Designing an antibody Fv against nitrogen regulatory protein P-II 1

The target, P-II 1 from Nitrosomonas: MKEVRAIIRPLRLNQLRNALHSIPEFFSLVVCKGEGFSTAIGQQHQTVREELTDFTDKILVTALVNDEMVNIIVDIIVRECQTGLPHDGVVWVVPVETAYRIHDKGVL

The starting Fv: VH: QVQLVQSGAEVKKPGSSVKVSCKASGGSKKYLLHQISWVRQAPGQGLEWMGGIYFLVGMTNYAQKFQGRVTITADESTSTAYMELSSLRSEDTAVYYCARANTSGALAVWGQGTTVTVSS VL: DIQMTQSPSSVSTSVGDRVTITCRASQDIAKKLAWYQQKPGKAPKLLIYDADKLESGVPSRFSGSGSGTDFTLTISTLQPEDFATYYCQQHVLSVSTFGGGTKVDIK

A model of the two together, with the target as the first chain:
Amino acid sequence: MKEVRAIIRPLRLNQLRNALHSIPEFFSLVVCKGEGFSTAIGQQHQTVREELTDFTDKILVTALVNDEMVNIIVDIIVRECQTGLPHDGVVWVVPVETAYRIHDKGVL
Amino acid sequence: QVQLVQSGAEVKKPGSSVKVSCKASGGSKKYLLHQISWVRQAPGQGLEWMGGIYFLVGMTNYAQKFQGRVTITADESTSTAYMELSSLRSEDTAVYYCARANTSGALAVWGQGTTVTVSS
Amino acid sequence: DIQMTQSPSSVSTSVGDRVTITCRASQDIAKKLAWYQQKPGKAPKLLIYDADKLESGVPSRFSGSGSGTDFTLTISTLQPEDFATYYCQQHVLSVSTFGGGTKVDIK
């Protein structure tokens, strides 16, 4: 099992959800609304004054997936959430040691 | 174990199109989650990645060089991927391979190759 | 597209020699690099994936290293069956690219 996490633009959430709907072994997506900031190039390459911004709205998505699903899920996230502009977000994969189904304590 | 079997050799005239098939057989249906890629090799030349498709969703990725000339499709019911290359030129003469990615995305399983010859 | 620069383009060597082949990516690809062996008239064979992971059934004399932009394939003690052409490939998501190849020939 792996956990796929992504920080995406709020306006891309519906596109992402619709694209993931067709994946038969995909069973959950958790969405958290929050605020964050990032730099596309790093603040040292642009002036601090030009990069001084408040936190902006972000969407954190997480999904627990089988190893064989990781690449297709990451590819879908990138395709659906990409605009070509700075600050499109980031996706990363976290190894999961053990996962349990709460309903029956089954190991995932 | 997944095996990839490709269609036979083809001889084409310049300006025409070619459609090569790649049938996946054996193993579990989990191969639907892995990208099938198309890679060509002109005589005496290196490997050139053309594009790929995920069977499950029909999502395609293309190398910039081939964008607009190559179309990759899949038929889940037959477990077959297709690559169509249009507006053929003599420099498109090559062996065309299909290959399946492993869980990490590297091309672990290869078809036997399909020779396409473009000549007048 | 990420460009992959492979060197040398060819090497003349003898059985028992250590062979080192390098690959450079035009941008950071972390460890998302694979190495392939190809013999004339045959499909390529995966040797190494994720820069340093040996594919099942591949002899341990093959090893890979590197991260970021610079990668190396090493054949520690060349065997007669290792005369072939070797390709690197970035396998970062979306679009993939191959290096130009390195032909390993008998001296």

The site comprised a helical surface, spanning Asp67 to Arg79, and the neighbouring stretch from Ser22 to Glu25. Binder residues carry the prefix H: (heavy) or L: (light) and are numbered sequentially along each chain; unprefixed residues belong to the target. Initially, CDR-H1 lay against Glu68 and Met69, CDR-H2 reached from Pro24 to Arg79, CDR-H3 met Asp67 and Asn71, and CDR-L3 touched Val74.

All structures and outcomes here were computed, not measured. Each design was compared with the parent sequence, the best found up to that point.

1. For the variant with H:tyrosine 54 to asparagine and H:leucine 56 to tyrosine, predicted binding was far worse. H:Tyr54 had rested against Ile72 and Asp75, hydrogen-bonding to the latter, while H:Leu56 had covered Pro24 and Ile72. The variant could not be placed reliably, so its contacts were unknown and neither mutation could be singled out.

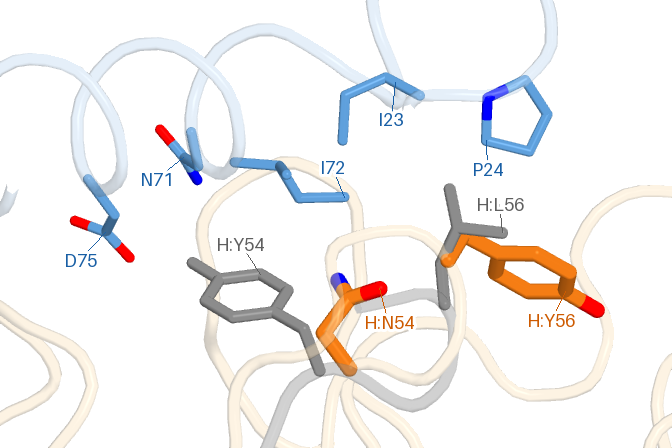
H:Tyr54 to Asn and H:Leu56 to Tyr near Pro24, Ile72 and Asp75, with old side chains gray, new ones orange and target residues blue. Each close-up shows one of several predicted models, with close polar atoms joined by dashes; the text follows the consensus of the predictions, so the two can differ.

2. When H:alanine 101 to glycine was modelled, the complex was greatly destabilized. Neither residue made steady target contact, yet H:Lys30 lost its salt bridge and packing with Glu68, and H:Leu56 left Pro24. Glycine frees the backbone, so a looser CDR-H3 may have unsettled the neighbouring loops.

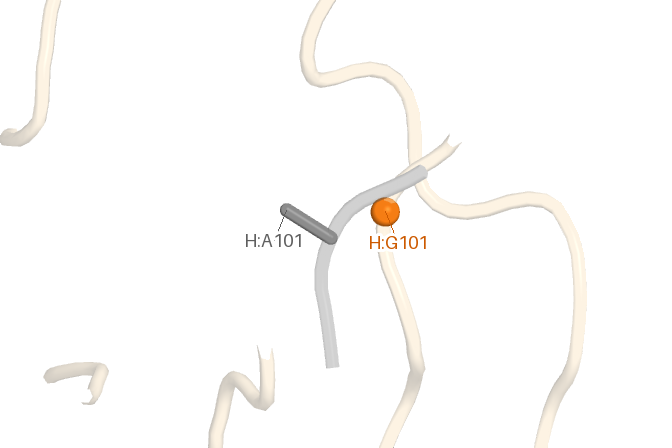
H:Ala101 to Gly, with no target residue close enough to draw.

3. The binder was changed by H:valine 57 to proline and L:leucine 93 to tyrosine. What followed was a severe predicted impairment. H:Val57 had only grazed Ser22, Ile23 and Ile72, and L:Leu93 had contacted Val74. No dependable binding geometry emerged; proline might have distorted CDR-H2, or tyrosine might have crowded the helix.

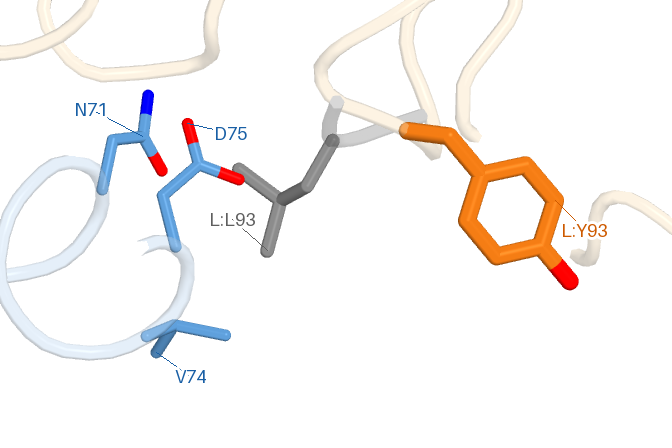
L:Leu93 to Tyr near Asn71, Val74 and Asp75, with the variant laid onto the earlier pose.

4. Together, H:leucine 33 to tyrosine and H:leucine 56 to isoleucine improved predicted affinity. H:Leu33 had touched Glu68 and Met69. Tyrosine lay against Ile23, Glu25, Met69 and Ile72 and hydrogen-bonded to the side chain and backbone of Glu25. H:Ile56 kept Pro24 but gave up Ile72. A ring tipped with a hydroxyl plausibly suited this partly polar patch, although the mutations were not separated. Both entered the parent sequence.

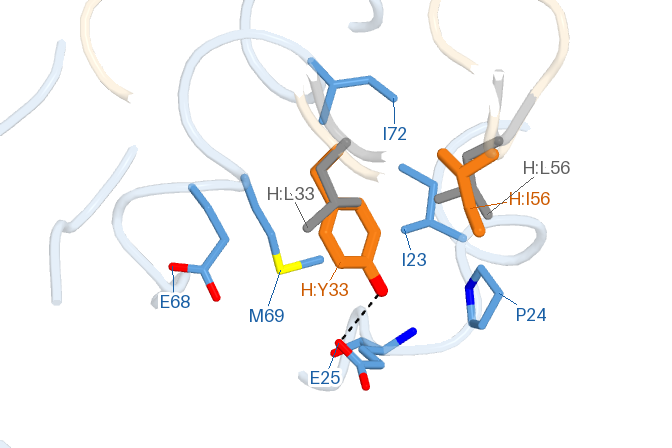
H:Leu33 to Tyr and H:Leu56 to Ile beside Ile23, Pro24, Glu25, Met69 and Ile72.

5. With H:histidine 34 to phenylalanine and L:serine 94 to tyrosine swapped in, the Fv ended up a weaker predicted binder. Phenylalanine pressed against Glu68, which histidine had only brushed. L:Tyr94 contacted Asp75 and Val78 but lacked serine's hydrogen bond to Asp75. The added packing may not have repaid that loss.

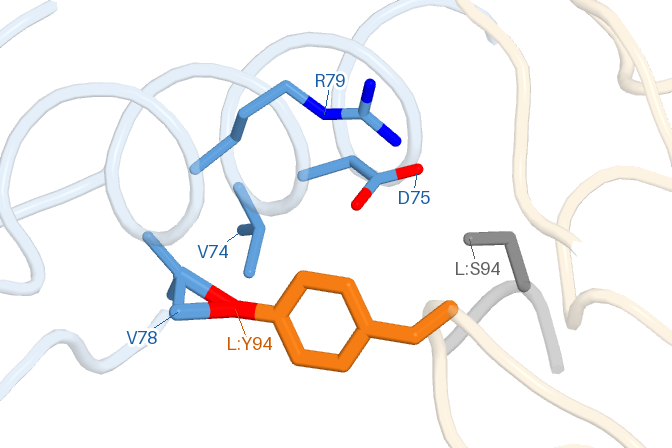
L:Ser94 to Tyr near Val74, Asp75, Val78 and Arg79.

6. Carrying H:histidine 34 to aspartate and H:threonine 60 to valine, the binder formed a weaker modelled interaction than the parent sequence. Valine preserved the backbone hydrogen bond to Arg79. Aspartate, like histidine, scarcely reached Glu68, but brought a like charge near it, which was probably unfavourable. H:Thr103 also left Asp67, and L:Ser94 lost its bond to Asp75.

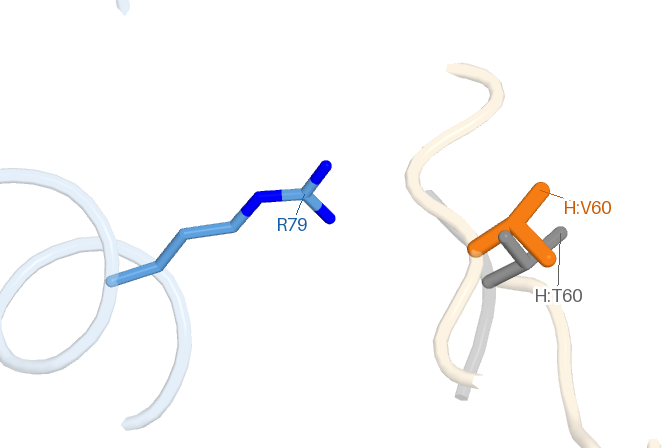
H:Thr60 to Val beside Arg79.

7. For the variant with H:histidine 34 to leucine and H:phenylalanine 55 to methionine, predicted binding was better. Leucine turned a marginal contact with Glu68 into steady packing, presumably against the glutamate's aliphatic stem. Position 55 made no steady target contact with either residue, though an indirect contribution remained possible. H:Thr103 also gained Glu68, and H:Asn61 hydrogen-bonded to Asp75. Both mutations were carried forward.

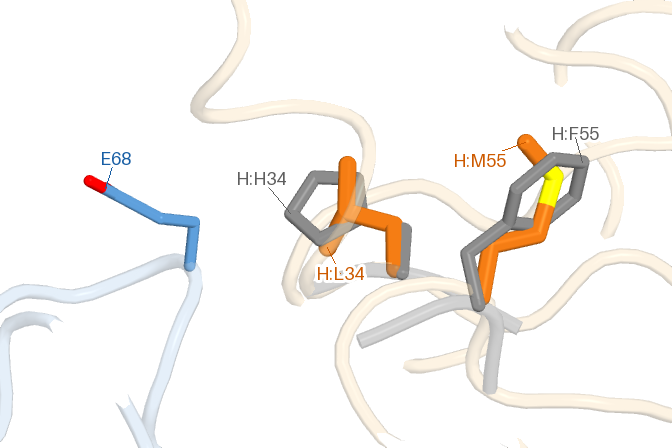
H:His34 to Leu and H:Phe55 to Met, with Glu68.

8. When L:leucine 33 to phenylalanine was modelled, the complex was stabilized. Neither side chain steadily touched the target. L:Leu93 moved from Val74 to Val78, and H:Asn61 lost its bond to Asp75. These contacts did not explain the gain, which may have come from packing within the light chain. This design became the parent sequence.

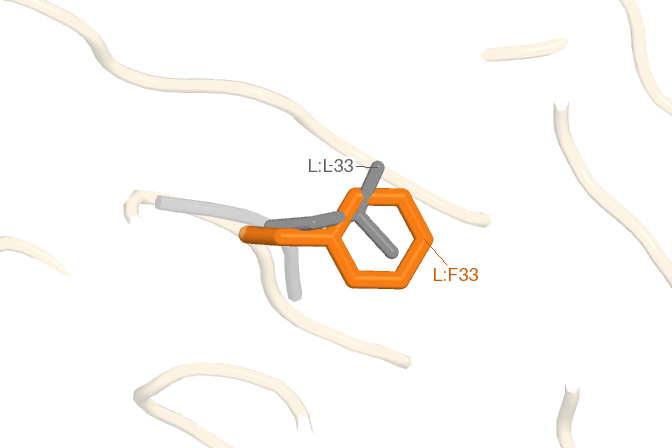
L:Leu33 to Phe, with no target residue within drawing range.

9. The binder was changed by H:tyrosine 33 to leucine and H:tyrosine 54 to arginine. The predicted result was a large impairment. In the current parent sequence, H:Tyr33 contacted Ile23, Glu25, Glu68 and Met69, hydrogen-bonding to Glu25 and the Pro24 backbone. Leucine held none of these, and H:Leu34 left Glu68. H:Arg54 retained Ile72 and formed a salt bridge with Asp75, which evidently did not compensate.

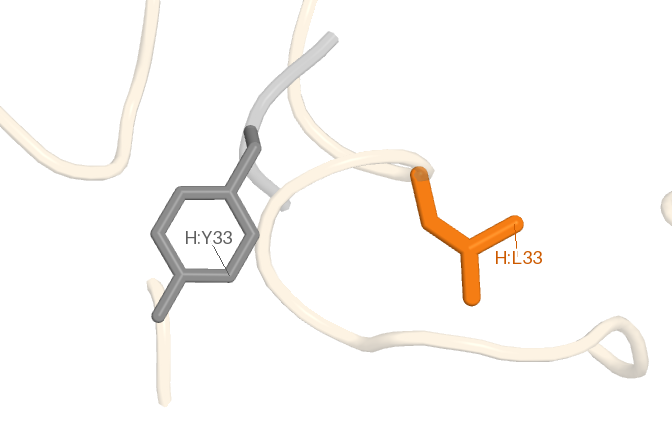
H:Tyr33 to Leu, with the old binder laid onto the new pose and no target residue close enough to draw.

10. Mutating H:threonine 103 to alanine left predicted affinity about as it was. Alanine kept the contacts with Asp67 and Glu68 and the backbone hydrogen bond to Asn71, although H:Tyr33 lost Glu68. Threonine's hydroxyl therefore seemed dispensable. The parent sequence was retained.

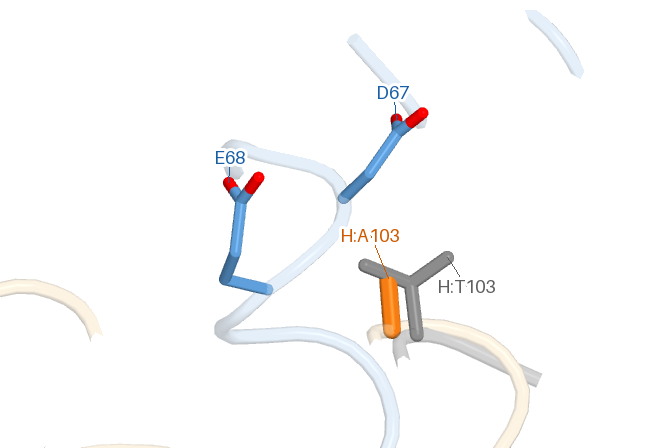
H:Thr103 to Ala beside Asp67 and Glu68.

11. With L:serine 94 to glutamine swapped in, the Fv was predicted to bind much like the parent sequence. Glutamine preserved the hydrogen bond to Asp75 and added packing against Asn71 and Asp75, while L:Leu93 lost Val78. A longer polar donor thus appeared tolerated, but it was not adopted.

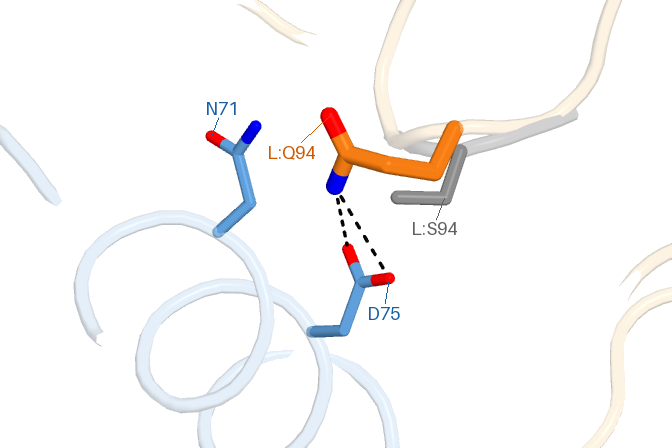
L:Ser94 to Gln beside Asn71 and Asp75.

12. Carrying H:tyrosine 54 to glutamate and H:asparagine 61 to arginine, the binder formed a far weaker modelled interaction. H:Glu54 kept Ile72 but lost Asp75, which probably repelled it. H:Arg61 traded asparagine's hydrogen bond to Arg79 for a salt bridge with Asp75. H:Thr60 also released Arg79, and H:Lys30 left Glu68.

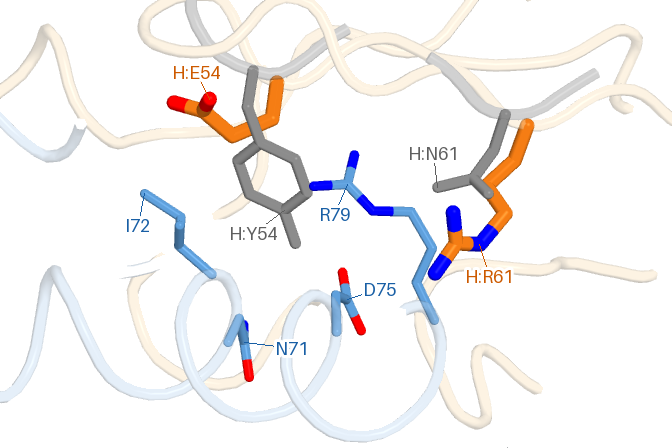
H:Tyr54 to Glu and H:Asn61 to Arg near Asn71, Ile72, Asp75 and Arg79.

13. For the variant with H:tyrosine 54 to histidine and L:serine 94 to methionine, predicted binding was worse. Histidine preserved tyrosine's contacts and hydrogen bond and added Asn71, whereas methionine touched Asp75 without serine's hydrogen bond. Elsewhere, H:Leu32 gained Pro24 and Glu25 and the H:Asn102 backbone bonded to Asn71, but H:Lys30 and H:Leu34 left Glu68 and H:Asn61 released Arg79. The exchange was apparently a net loss.

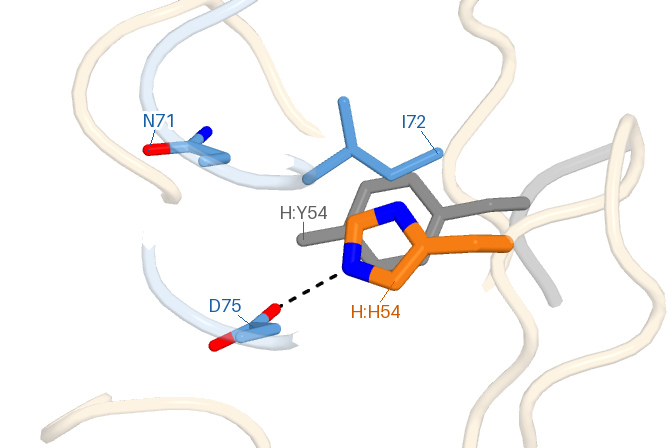
H:Tyr54 to His beside Asn71, Ile72 and Asp75.

14. When H:tyrosine 33 to isoleucine and H:tyrosine 54 to valine were modelled, the complex was strongly destabilized. H:Ile33 contacted Glu68, Met69 and Ile72 but no longer reached the Ile23 to Glu25 loop, and H:Val54 held only Ile72. Neither side chain could hydrogen-bond, a likely cost beside acidic residues. H:Lys30 and H:Leu34 also lost Glu68.

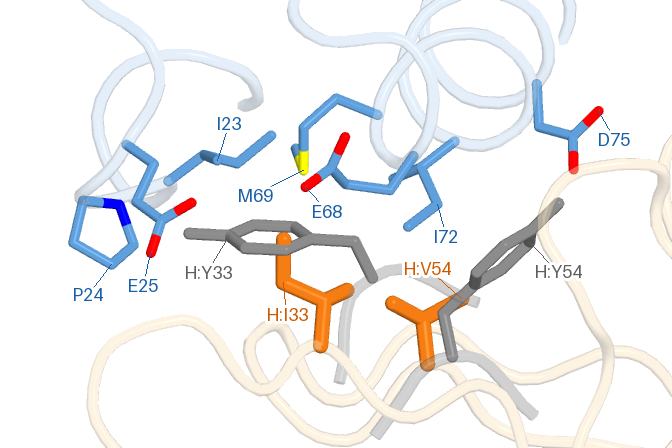
H:Tyr33 to Ile and H:Tyr54 to Val, with Ile23, Glu25, Met69, Ile72 and Asp75.

15. The binder was changed by H:tyrosine 33 to arginine and L:serine 94 to threonine, and predicted binding was impaired. Arginine formed salt bridges with Glu25 and Glu68 but lost Ile23 and the Pro24 backbone bond. Threonine touched Asp75 without hydrogen-bonding, and L:Leu93 left Val78. Exposed salt bridges compete with water, and these, even with small packing gains in CDR-H2, seemed insufficient.

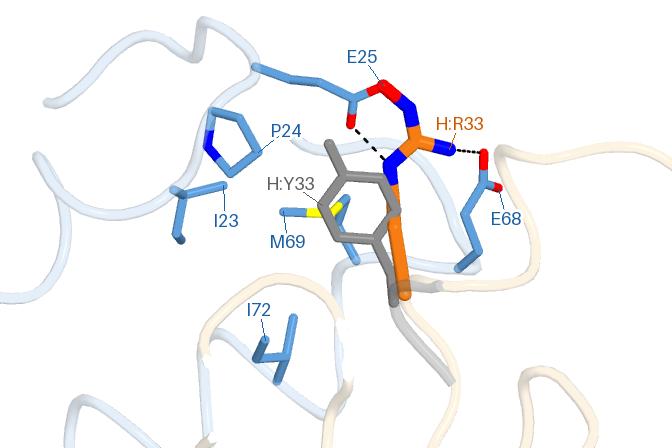
H:Tyr33 to Arg near Ile23, Pro24, Glu25, Glu68 and Met69.

16. Together, H:tyrosine 33 to tryptophan and H:tyrosine 54 to leucine greatly weakened predicted affinity. Tryptophan kept Ile23, Met69 and the hydrogen bond to Glu25, exchanging Glu68 for Ile72 and losing the Pro24 backbone bond. Leucine kept Ile72 but abandoned Asp75, making it the likelier, though unproven, cause. H:Leu34 also left Glu68, and H:Thr103 left Asp67.

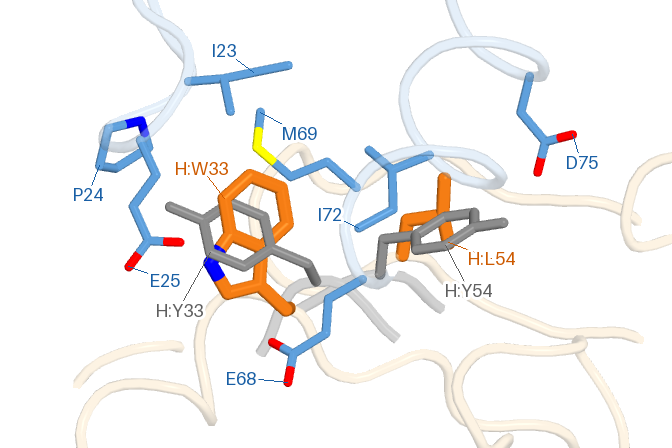
H:Tyr33 to Trp and H:Tyr54 to Leu, with Ile23, Glu25, Met69, Ile72 and Asp75.

17. With H:isoleucine 56 to leucine and L:leucine 93 to tryptophan swapped in, the Fv ended up a weaker predicted binder. H:Leu56 added Ile23 to Pro24, L:Trp93 added Val74 and Val91 to Val78, and H:Tyr33 gained Ile72. The contacts did not account for the decline; broader coverage need not mean a better fit.

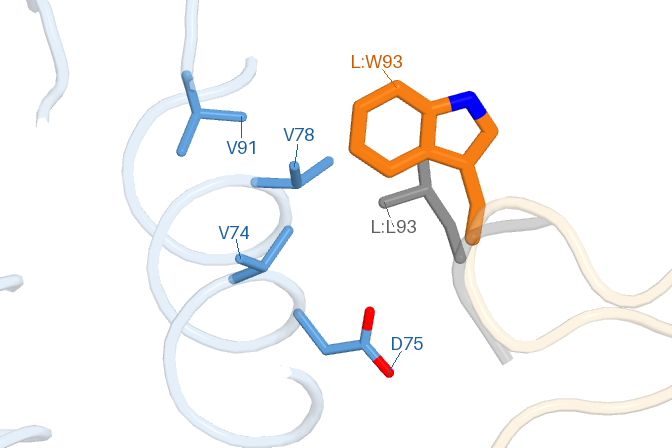
L:Leu93 to Trp near Val74, Asp75, Val78 and Val91.

The best overall was design 8, with a confidently modelled interface and far better predicted binding than the start. It carried H:Tyr33, H:Leu34, H:Met55, H:Ile56 and L:Phe33.

Its sequence: VH: QVQLVQSGAEVKKPGSSVKVSCKASGGSKKYLYLQISWVRQAPGQGLEWMGGIYMIVGMTNYAQKFQGRVTITADESTSTAYMELSSLRSEDTAVYYCARANTSGALAVWGQGTTVTVSS VL: DIQMTQSPSSVSTSVGDRVTITCRASQDIAKKFAWYQQKPGKAPKLLIYDADKLESGVPSRFSGSGSGTDFTLTISTLQPEDFATYYCQQHVLSVSTFGGGTKVDIK

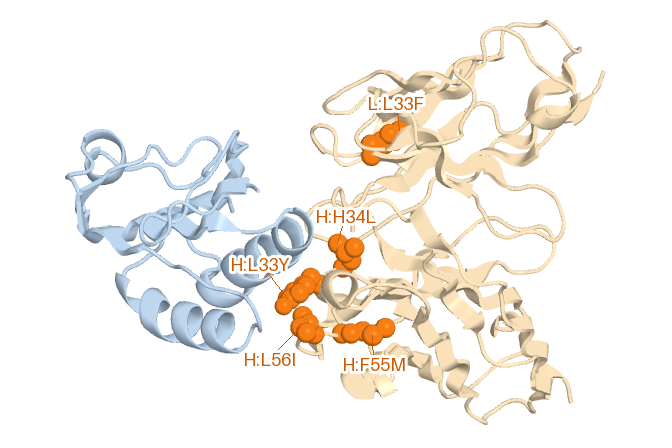
The final complex, with the target pale blue, the binder pale orange and side chains that differ from the start as orange spheres.

The predictions favoured rings that could both pack and donate hydrogen bonds: H:Tyr33 between the Glu25 loop and Met69, and H:Tyr54 across Ile72 and Asp75. Every design replacing either fared worse, though always with a second mutation present. Around them, the preferred arrangement had aliphatic side chains at H:34, H:56 and L:93, facing Glu68, Pro24 and Val78 respectively, and a serine or glutamine donor at L:94 for Asp75. H:Met59 covered Asp75, Ile76 and Arg79, while H:Asn61 and the H:Thr60 backbone held Arg79. At H:103, where the backbone bonded to Asn71, threonine or alanine sufficed. Away from the interface, the models preferred alanine at H:101 and phenylalanine at L:33.

The predictions disfavoured glycine at H:101 and, less certainly because the mutations came in pairs, acidic residues facing Glu68 or Asp75, bulky aromatics at L:93 and L:94, and trading either tyrosine for an arginine salt bridge.